A binder for this site on extracellular endo-alpha-(1->5)-L-arabinanase C-terminal domain-containing protein, from Allomuricauda maritima, faces a mixed chemical problem: strands and loops present aromatic and aliphatic side chains among polar groups, which need hydrogen-bond partners if buried. Every structure and binding outcome here is computed from a model's assessment of the interface, not measured.

Target: MYIEYMMRLYLAICKYLRALVQIRIYSKALIPLSIYFLLISCNSDEKQLIGKWKTLSIESERGNEIKDVDSDDYYQFNNDGTYMNSFQNSTYIGNWKLDKKSKKIELEYGLATFKGNYRLLQDSLFLELDKYILQRKDSVLGKILIKLEKN

Starting nanobody: QVQLVESGGGVVQTGDSLMLSCTVSGHTSKIALSGWFRQTPRKQREFVAAIFKIFGGTIYGNSVKGRFTVSRDNAKNMVYLRMNSLKPEDTAVYFCAVANIVTPRLTDPEEYNYWGQGTQVTVSS

Computed backbone of the complex, before any changes:
């Protein structure tokens, strides 16, 4: 009898404490760190980039196209940090790297590294690459704009 | 299937400029990389410069950076090497070469599919 009363009191206390925790969770001043962490770790840009992307256009910053793209031109980004670029029957193999905080991408083409901005929007990828003369100070000659679509 | 012919070599003095040309003919549609190598007696071919088909990106060997400029005229199927501030150490046979695939090893002569016969450049003191 006495033990049963104590257990009922214990269950009532636990229910009350859960109610208090629920109230604190809904407070804007008490956003849990775990929710913040989950938002940070959602949908890695690297994971979204991996795969095959049809090349839609390549053009200069001022709308001067470098060349027409072929209908079967593409980029393949691999999980191992390599990429393949097929452009007008030519093949380019190199390494890629992202910095998702700054929205920067680096593409290695042989010994050349093309750096610039990227923007991912669902099944669209936009690259804005700086054109450099390698062995010179950080002189940007222009920008290369690449529009891609997920296959 | 691809033929390369260099021209523009010769004898010049220290400090002079010279432009080499490479005429590219045949089945050129797969060419991804066009470049220049040079060779002196008893040495391996040294990478000088290269230019990509895509973006017009350029790469230079350390010994020539800031002095040499590689360029391409797609309409004429020509590759050029402008050499400024020439030194006696630049004396070599210069070769034009092309590759169908660009890899990180593009300074390795074995990565190139087709080669020209070479043109002599001699820089006097």
């Amino acid at each position: 009898m006495y033990i049963e009363y104590m257990m009922r009191l214990y269950l009532a206390i636990c229910k009350y404490l859960r109610a208090l925790v629920q109230i604190r969770i809904y407070s804007k001043a008490l956003i849990p760190l775990s929710i913040y962490f989950l938002l940070i770790s959602c949908n890695s840009d690297e994971k979204q980039l991996i795969g095959k992307w049809k090349t839609l256009s390549i053009e200069s910053e001022r709308g001067n196209e470098i060349k027409d793209v072929d209908s079967d031109d593409y980029y393949q980004f691999n999980n191992d940090g390599t990429y393949m670029n097929s452009f007008q029957n030519s093949t380019y193999i190199g390494n890629w790297k992202l910095d998702k905080k700054s929205k920067k991408i680096e593409l290695e083409y042989g010994l050349a590294t093309f750096k610039g901005n990227y923007r991912l929007l669902q099944d669209s990828l936009f690259l804005e690459l700086d054109k450099y003369i390698l062995q010179r100070k950080d002189s940007v000659l222009g920008k290369i704009l690449i529009k891609l679509e997920k296959n | 299937q691809v033929q390369l012919v260099e021209s523009g070599g010769g004898v010049v003095q220290t400090g002079d400029s010279l432009m080499l040309s490479c005429t590219v003919s045949g089945h050129t549609s797969k060419i991804a990389l066009s470049g220049w190598f040079r060779q002196t007696p008893r040495k391996q071919r040294e990478f000088v410069a290269a230019i990509f088909k895509i973006f017009g990106g350029t790469i230079y060997g350390n010994s020539v950076k800031g002095r040499f400029t590689v360029s391409r005229d797609n309409a004429k199927n020509m590759v050029y090497l402008r050499m400024n501030s020439l030194k006696p150490e630049d004396t070599a046979v210069y070769f034009c070469a092309v590759a169908n695939i660009v890899t990180p090893r593009l300074t390795d002569p074995e990565e190139y599919n087709y080669w020209g016969q070479g043109t002599q450049v001699t820089v006097s003191s």

Numbering is sequential along each chain rather than by an antibody scheme. Substitutions always belong to the binder, and each candidate is compared with the working design, the best so far.

## Candidate 1

Binder I31 hydrogen-bonds through its backbone to target S90. Binder I54 does likewise to target Y92 and packs against target F87, Y92 and Y109. What do I31P and I54P do together?

Prediction: Affinity falls, and no reliable complex emerges. Proline lacks a backbone NH and restricts loop shape, so either substitution might disturb those bonds. Neither is kept.

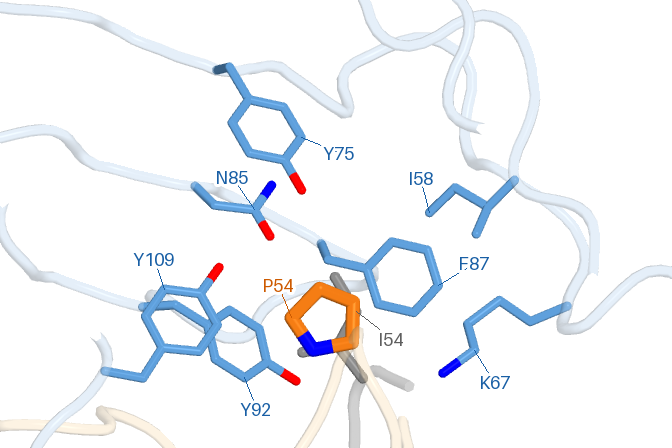
I54P near target F87, Y92 and Y109, with the old side chain gray, the new orange and target residues blue. Dashes in these pictures mark polar contacts in a single prediction; only those that persist from model to model count as bonds in the text.

## Candidate 2

Binder I54 sits against those target aromatics, while binder T58 in CDR2 grazes target L134. How does I54L with T58M fare?

Prediction: The pair is computed to be favorable and is adopted. L54 preserves the packing and backbone bond, and M58 reaches target I133, though binder F55 loses target Y109. Better nonpolar fit is plausible, but neither substitution can claim the credit alone.

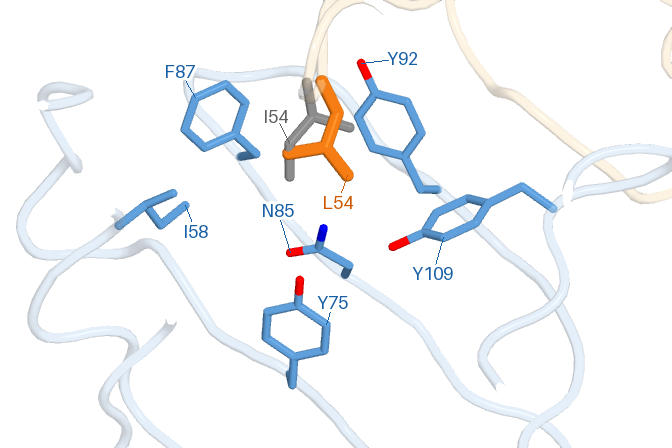
I54L beside target F87, Y92 and Y109.

## Candidate 3

In CDR2, binder F52 lies against target Y92, Y109, A112 and F114. What follows from adding a hydroxyl with F52Y?

Prediction: Affinity holds roughly level, and F52 stays. The tyrosine hydrogen-bonds to the backbone of target Y109 and L111 but stops packing on Y92 and F114, so gains and losses may cancel.

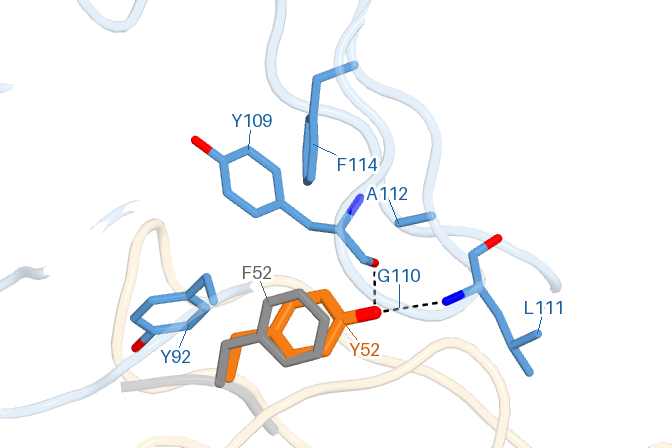
F52Y among target Y92, Y109, L111, A112 and F114.

## Candidate 4

Binder S29 in CDR1 only brushes target Q88, N89 and S90. What is the effect of S29P?

Prediction: The candidate binds more weakly in the model and is dropped. P29 remains peripheral, but neighboring binder K30 loses its backbone bond to target S90, suggesting that proline distorts the loop.

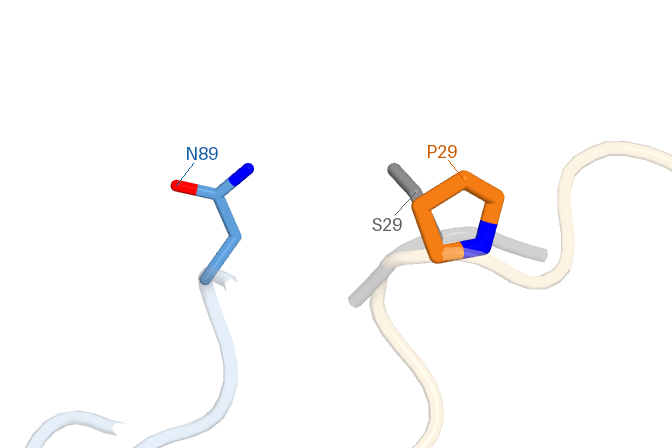
S29P near target N89.

## Candidate 5

Binder F55 packs against target I58, F114, I144 and I146. In CDR3, binder V102 pairs backbones with target T91 and I93 and contacts Y92 and Y109. What about F55M with V102I?

Prediction: Affinity falls sharply, leaving no trustworthy pose, and both are rejected. Losing the ring could spoil hydrophobic packing, or the larger isoleucine could crowd the backbone pairing.

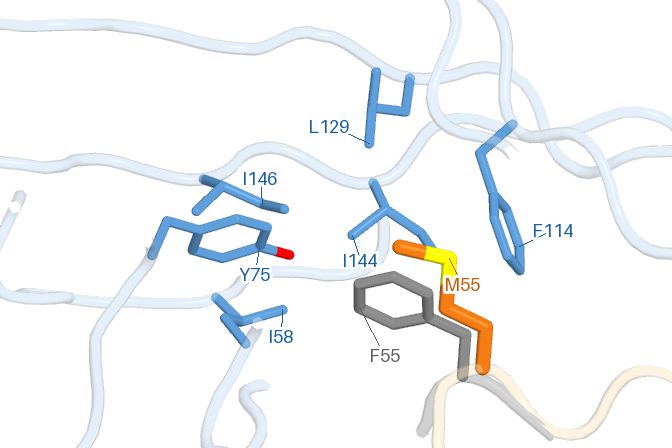
F55M amid target I58, F114, I144 and I146.

## Candidate 6

Binder G56 in CDR2 has no stable contact with the target. How does G56D compare?

Prediction: It is predicted to strengthen binding and joins the working design. D56 makes no stable contact either, and binder L106 loses target G110, so contacts do not explain the gain.

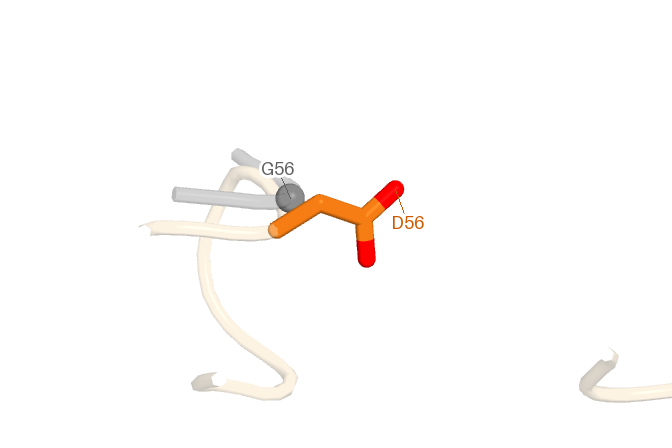
G56D, with no target residue close enough to draw.

## Candidate 7

Next along the loop, binder G57 skims target F114. What happens with G57W?

Prediction: Affinity rises, and W57 is retained. It packs against target F114 and L129 and hydrogen-bonds to the backbone of D130. The indole probably suits this spot by offering both a broad nonpolar face and an NH donor, although binder K53 gives up a backbone bond to target Y92.

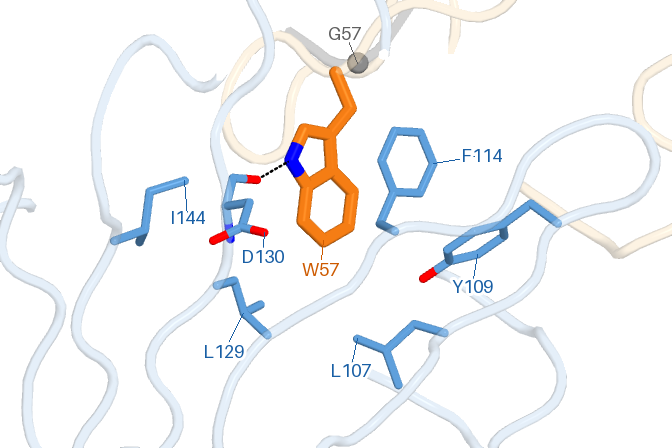
G57W beside target F114, L129 and D130.

## Candidate 8

Binder M58 now rests on target L134. What does reverting it with M58T do?

Prediction: Binding is computed to be about the same, and M58 remains. Threonine merely grazes target F114, suggesting that methionine's packing contributes little here.

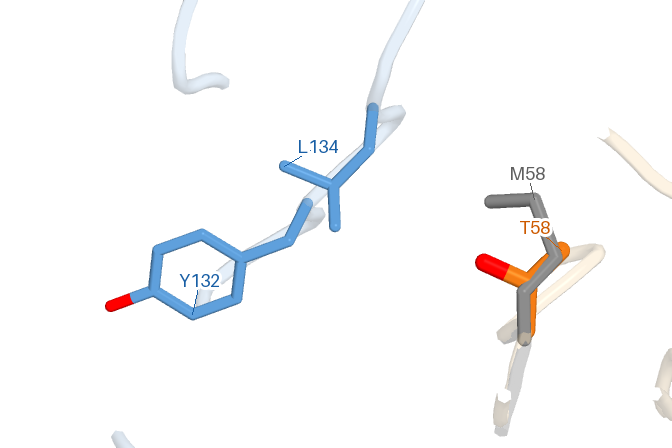
M58T near target Y132 and L134.

## Candidate 9

Binder A32 packs on target Y92, binder W57 engages target F114, L129 and D130, and binder T107 contacts target L111. How do A32Y, W57F and T107Y fare together?

Prediction: The candidate is expected to bind far worse, with no dependable pose, and is discarded. Phenylalanine lacks the indole NH, and either tyrosine might crowd the interface; the causes cannot be separated.

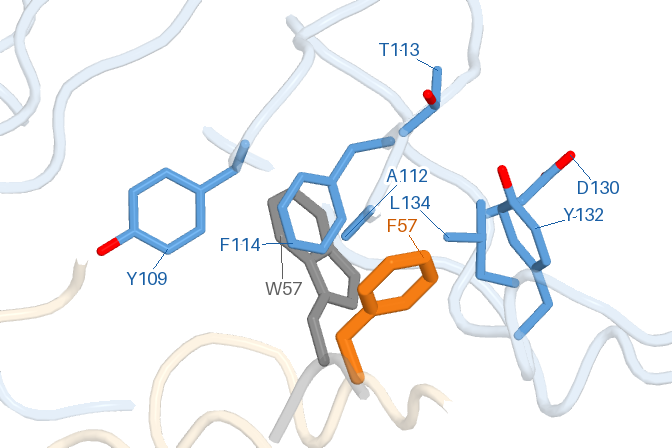
W57F near target F114, D130 and Y132.

## Candidate 10

Binder I59 contacts target L111, A112 and F114, binder I101 contacts target T91 and I93, and binder T107 meets target L111. What comes of shrinking them with I59V, I101V and T107G?

Prediction: The design is predicted to bind more tightly, and all three carry forward. The valines keep their partners, apart from V59 losing target F114, while G107 hardly reaches target L111. Binder F52 and L106 gain packing on target F114 and L111, respectively, so the combined trimming may let neighbors settle closer.

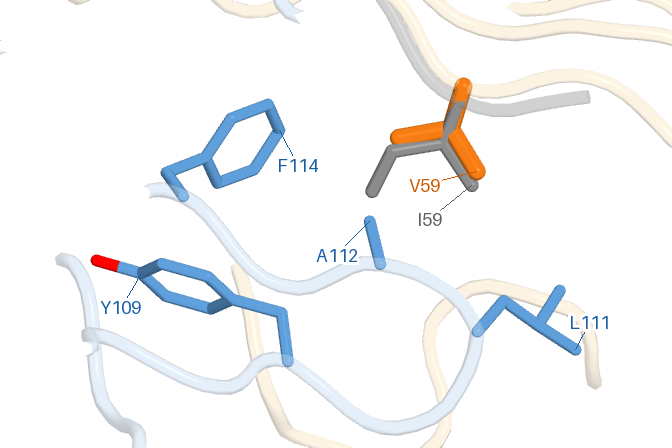
I59V beside target L111, A112 and F114.

## Candidate 11

Binder S29 lightly touches target Q88, N89 and S90, and binder F52 packs on target Y92, Y109 and F114. What results from S29Y with F52Y?

Prediction: The combination is computed to be unfavorable and is set aside. Y29 packs on target N89, and Y52 bonds to the backbone of target Y109 and L111. Binder D56 gains a salt bridge to target K67, but binder W57 loses its bond to target D130. Evidently, new polar contacts need not improve the overall fit.

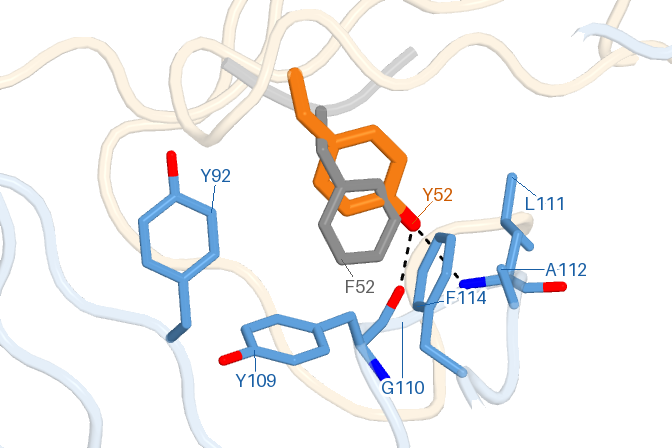
F52Y among target Y92, Y109, L111 and F114.

## Candidate 12

Binder S29 skirts target Q88, N89 and S90, binder M58 brushes target F114 and Y132, and binder A99 in CDR3 has no persistent target contact. What do S29L, M58T and A99G do?

Prediction: Affinity drops steeply, and none is kept. L29 packs on target N89, T58 grazes target L134, and G99 remains uninvolved. Binder K30 loses its bond to target S90, and binder F47 and F52 lose packing. Glycine might loosen CDR3, but its effect is not isolated.

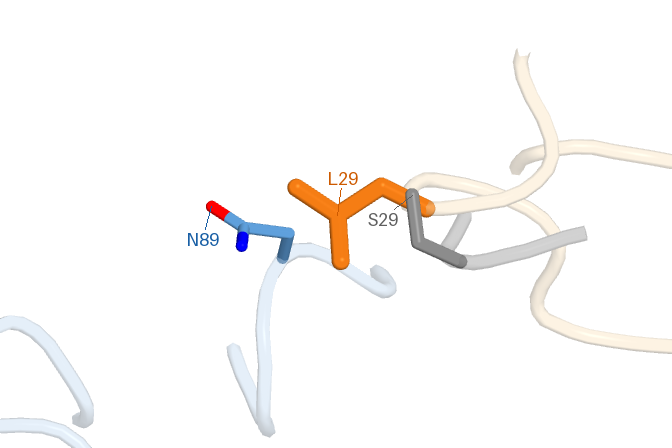
S29L near target N89.

## Candidate 13

With binder S29 still at the edge of target Q88, N89 and S90, what does S29L do alone?

Prediction: Affinity is essentially unchanged, and S29 stays. Leucine makes the same glancing contacts. Since M58T was also neutral in an earlier design, suspicion for the previous loss shifts toward A99G or the combination.

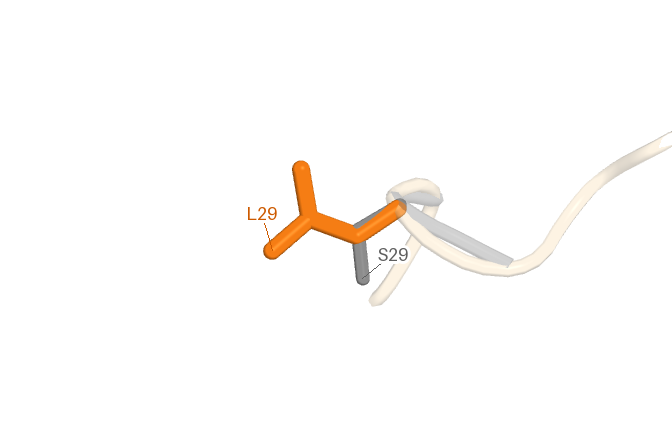
S29L, with no target residue within drawing range.

## Candidate 14

Binder N113 in CDR3 makes no lasting target contact. How does N113D affect binding?

Prediction: The model finds little difference, and N113 remains. The aspartate also has no steady target partner, which probably leaves its charge little to act on.

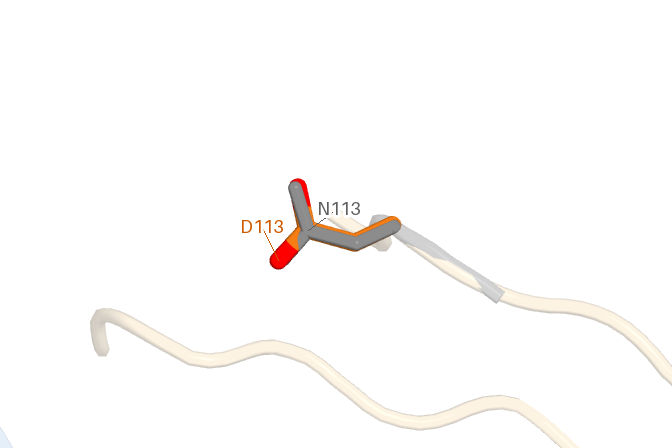
N113D, with no target residue near enough to show.

## Candidate 15

Binder F55 packs against target I58, I144 and I146. What happens when F55I replaces its ring with a branched aliphatic side chain?

Prediction: The substitution is predicted to weaken binding greatly, and no credible complex forms, so F55 stays. Hydrophobicity alone seems insufficient: the ring's reach and shape probably matter, consistent with the earlier loss involving F55M.

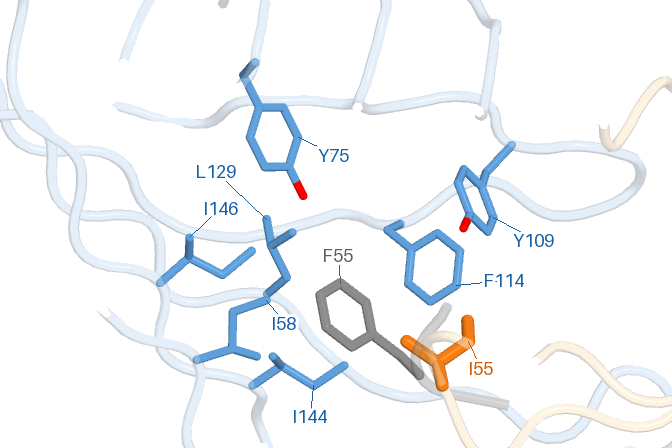
F55I amid target I58, F114, I144 and I146.

## Candidate 16

Binder M58 makes glancing contact with target F114 and Y132. What does introducing a charge with M58E do?

Prediction: Affinity scarcely moves, and M58 is retained. Glutamate only brushes target F114, as might be expected at a tolerant, peripheral position.

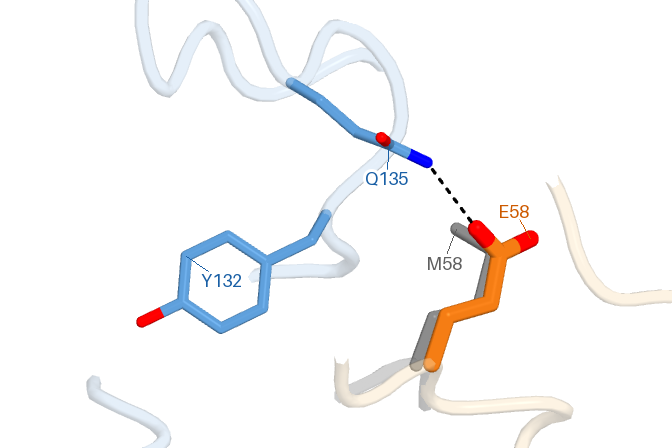
M58E near target Y132 and Q135.

## What this target wants

The best design is candidate 10, carrying I54L, G56D, G57W, T58M, I59V, I101V and T107G. It is predicted to bind far better than the start, with a confidently modelled interface.

Final nanobody: QVQLVESGGGVVQTGDSLMLSCTVSGHTSKIALSGWFRQTPRKQREFVAAIFKLFDWMVYGNSVKGRFTVSRDNAKNMVYLRMNSLKPEDTAVYFCAVANVVTPRLGDPEEYNYWGQGTQVTVSS

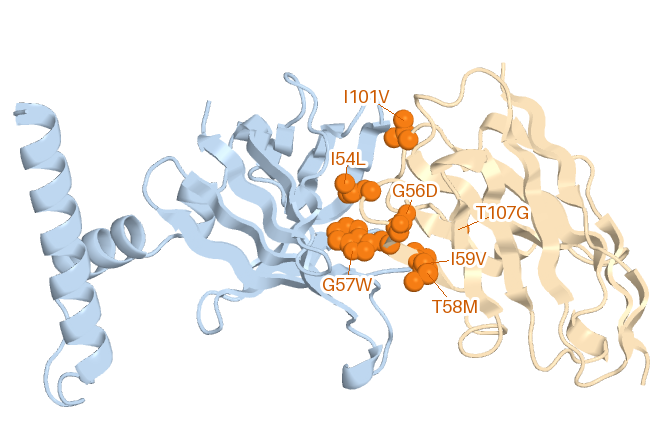
The whole final complex, with the target pale blue, the binder pale orange and side chains that differ from the start as orange spheres.

The predictions favor a hydrophobic CDR2: binder F55 against target I58, I144 and I146, binder W57 against target F114 and L129 with a bond to D130, and an aromatic ring at binder 52 plus L54 around target Y92. Aspartate at binder 56 helps for unclear reasons.

They also favor preserving the backbone bonds from binder K30, I31 and A32 to target S90 and Y92, and from binder V102 to target T91 and I93. Smaller residues at binder 59, 101 and 107 are favored as a set, while binder 58 and 113 tolerate the substitutions tried.

The predictions argue against proline at binder 29 and against replacing the ring at 55. Prolines at binder 31 and 54, tyrosines at 32 and 107, and glycine at 99 warrant caution, though each was tested only in combination.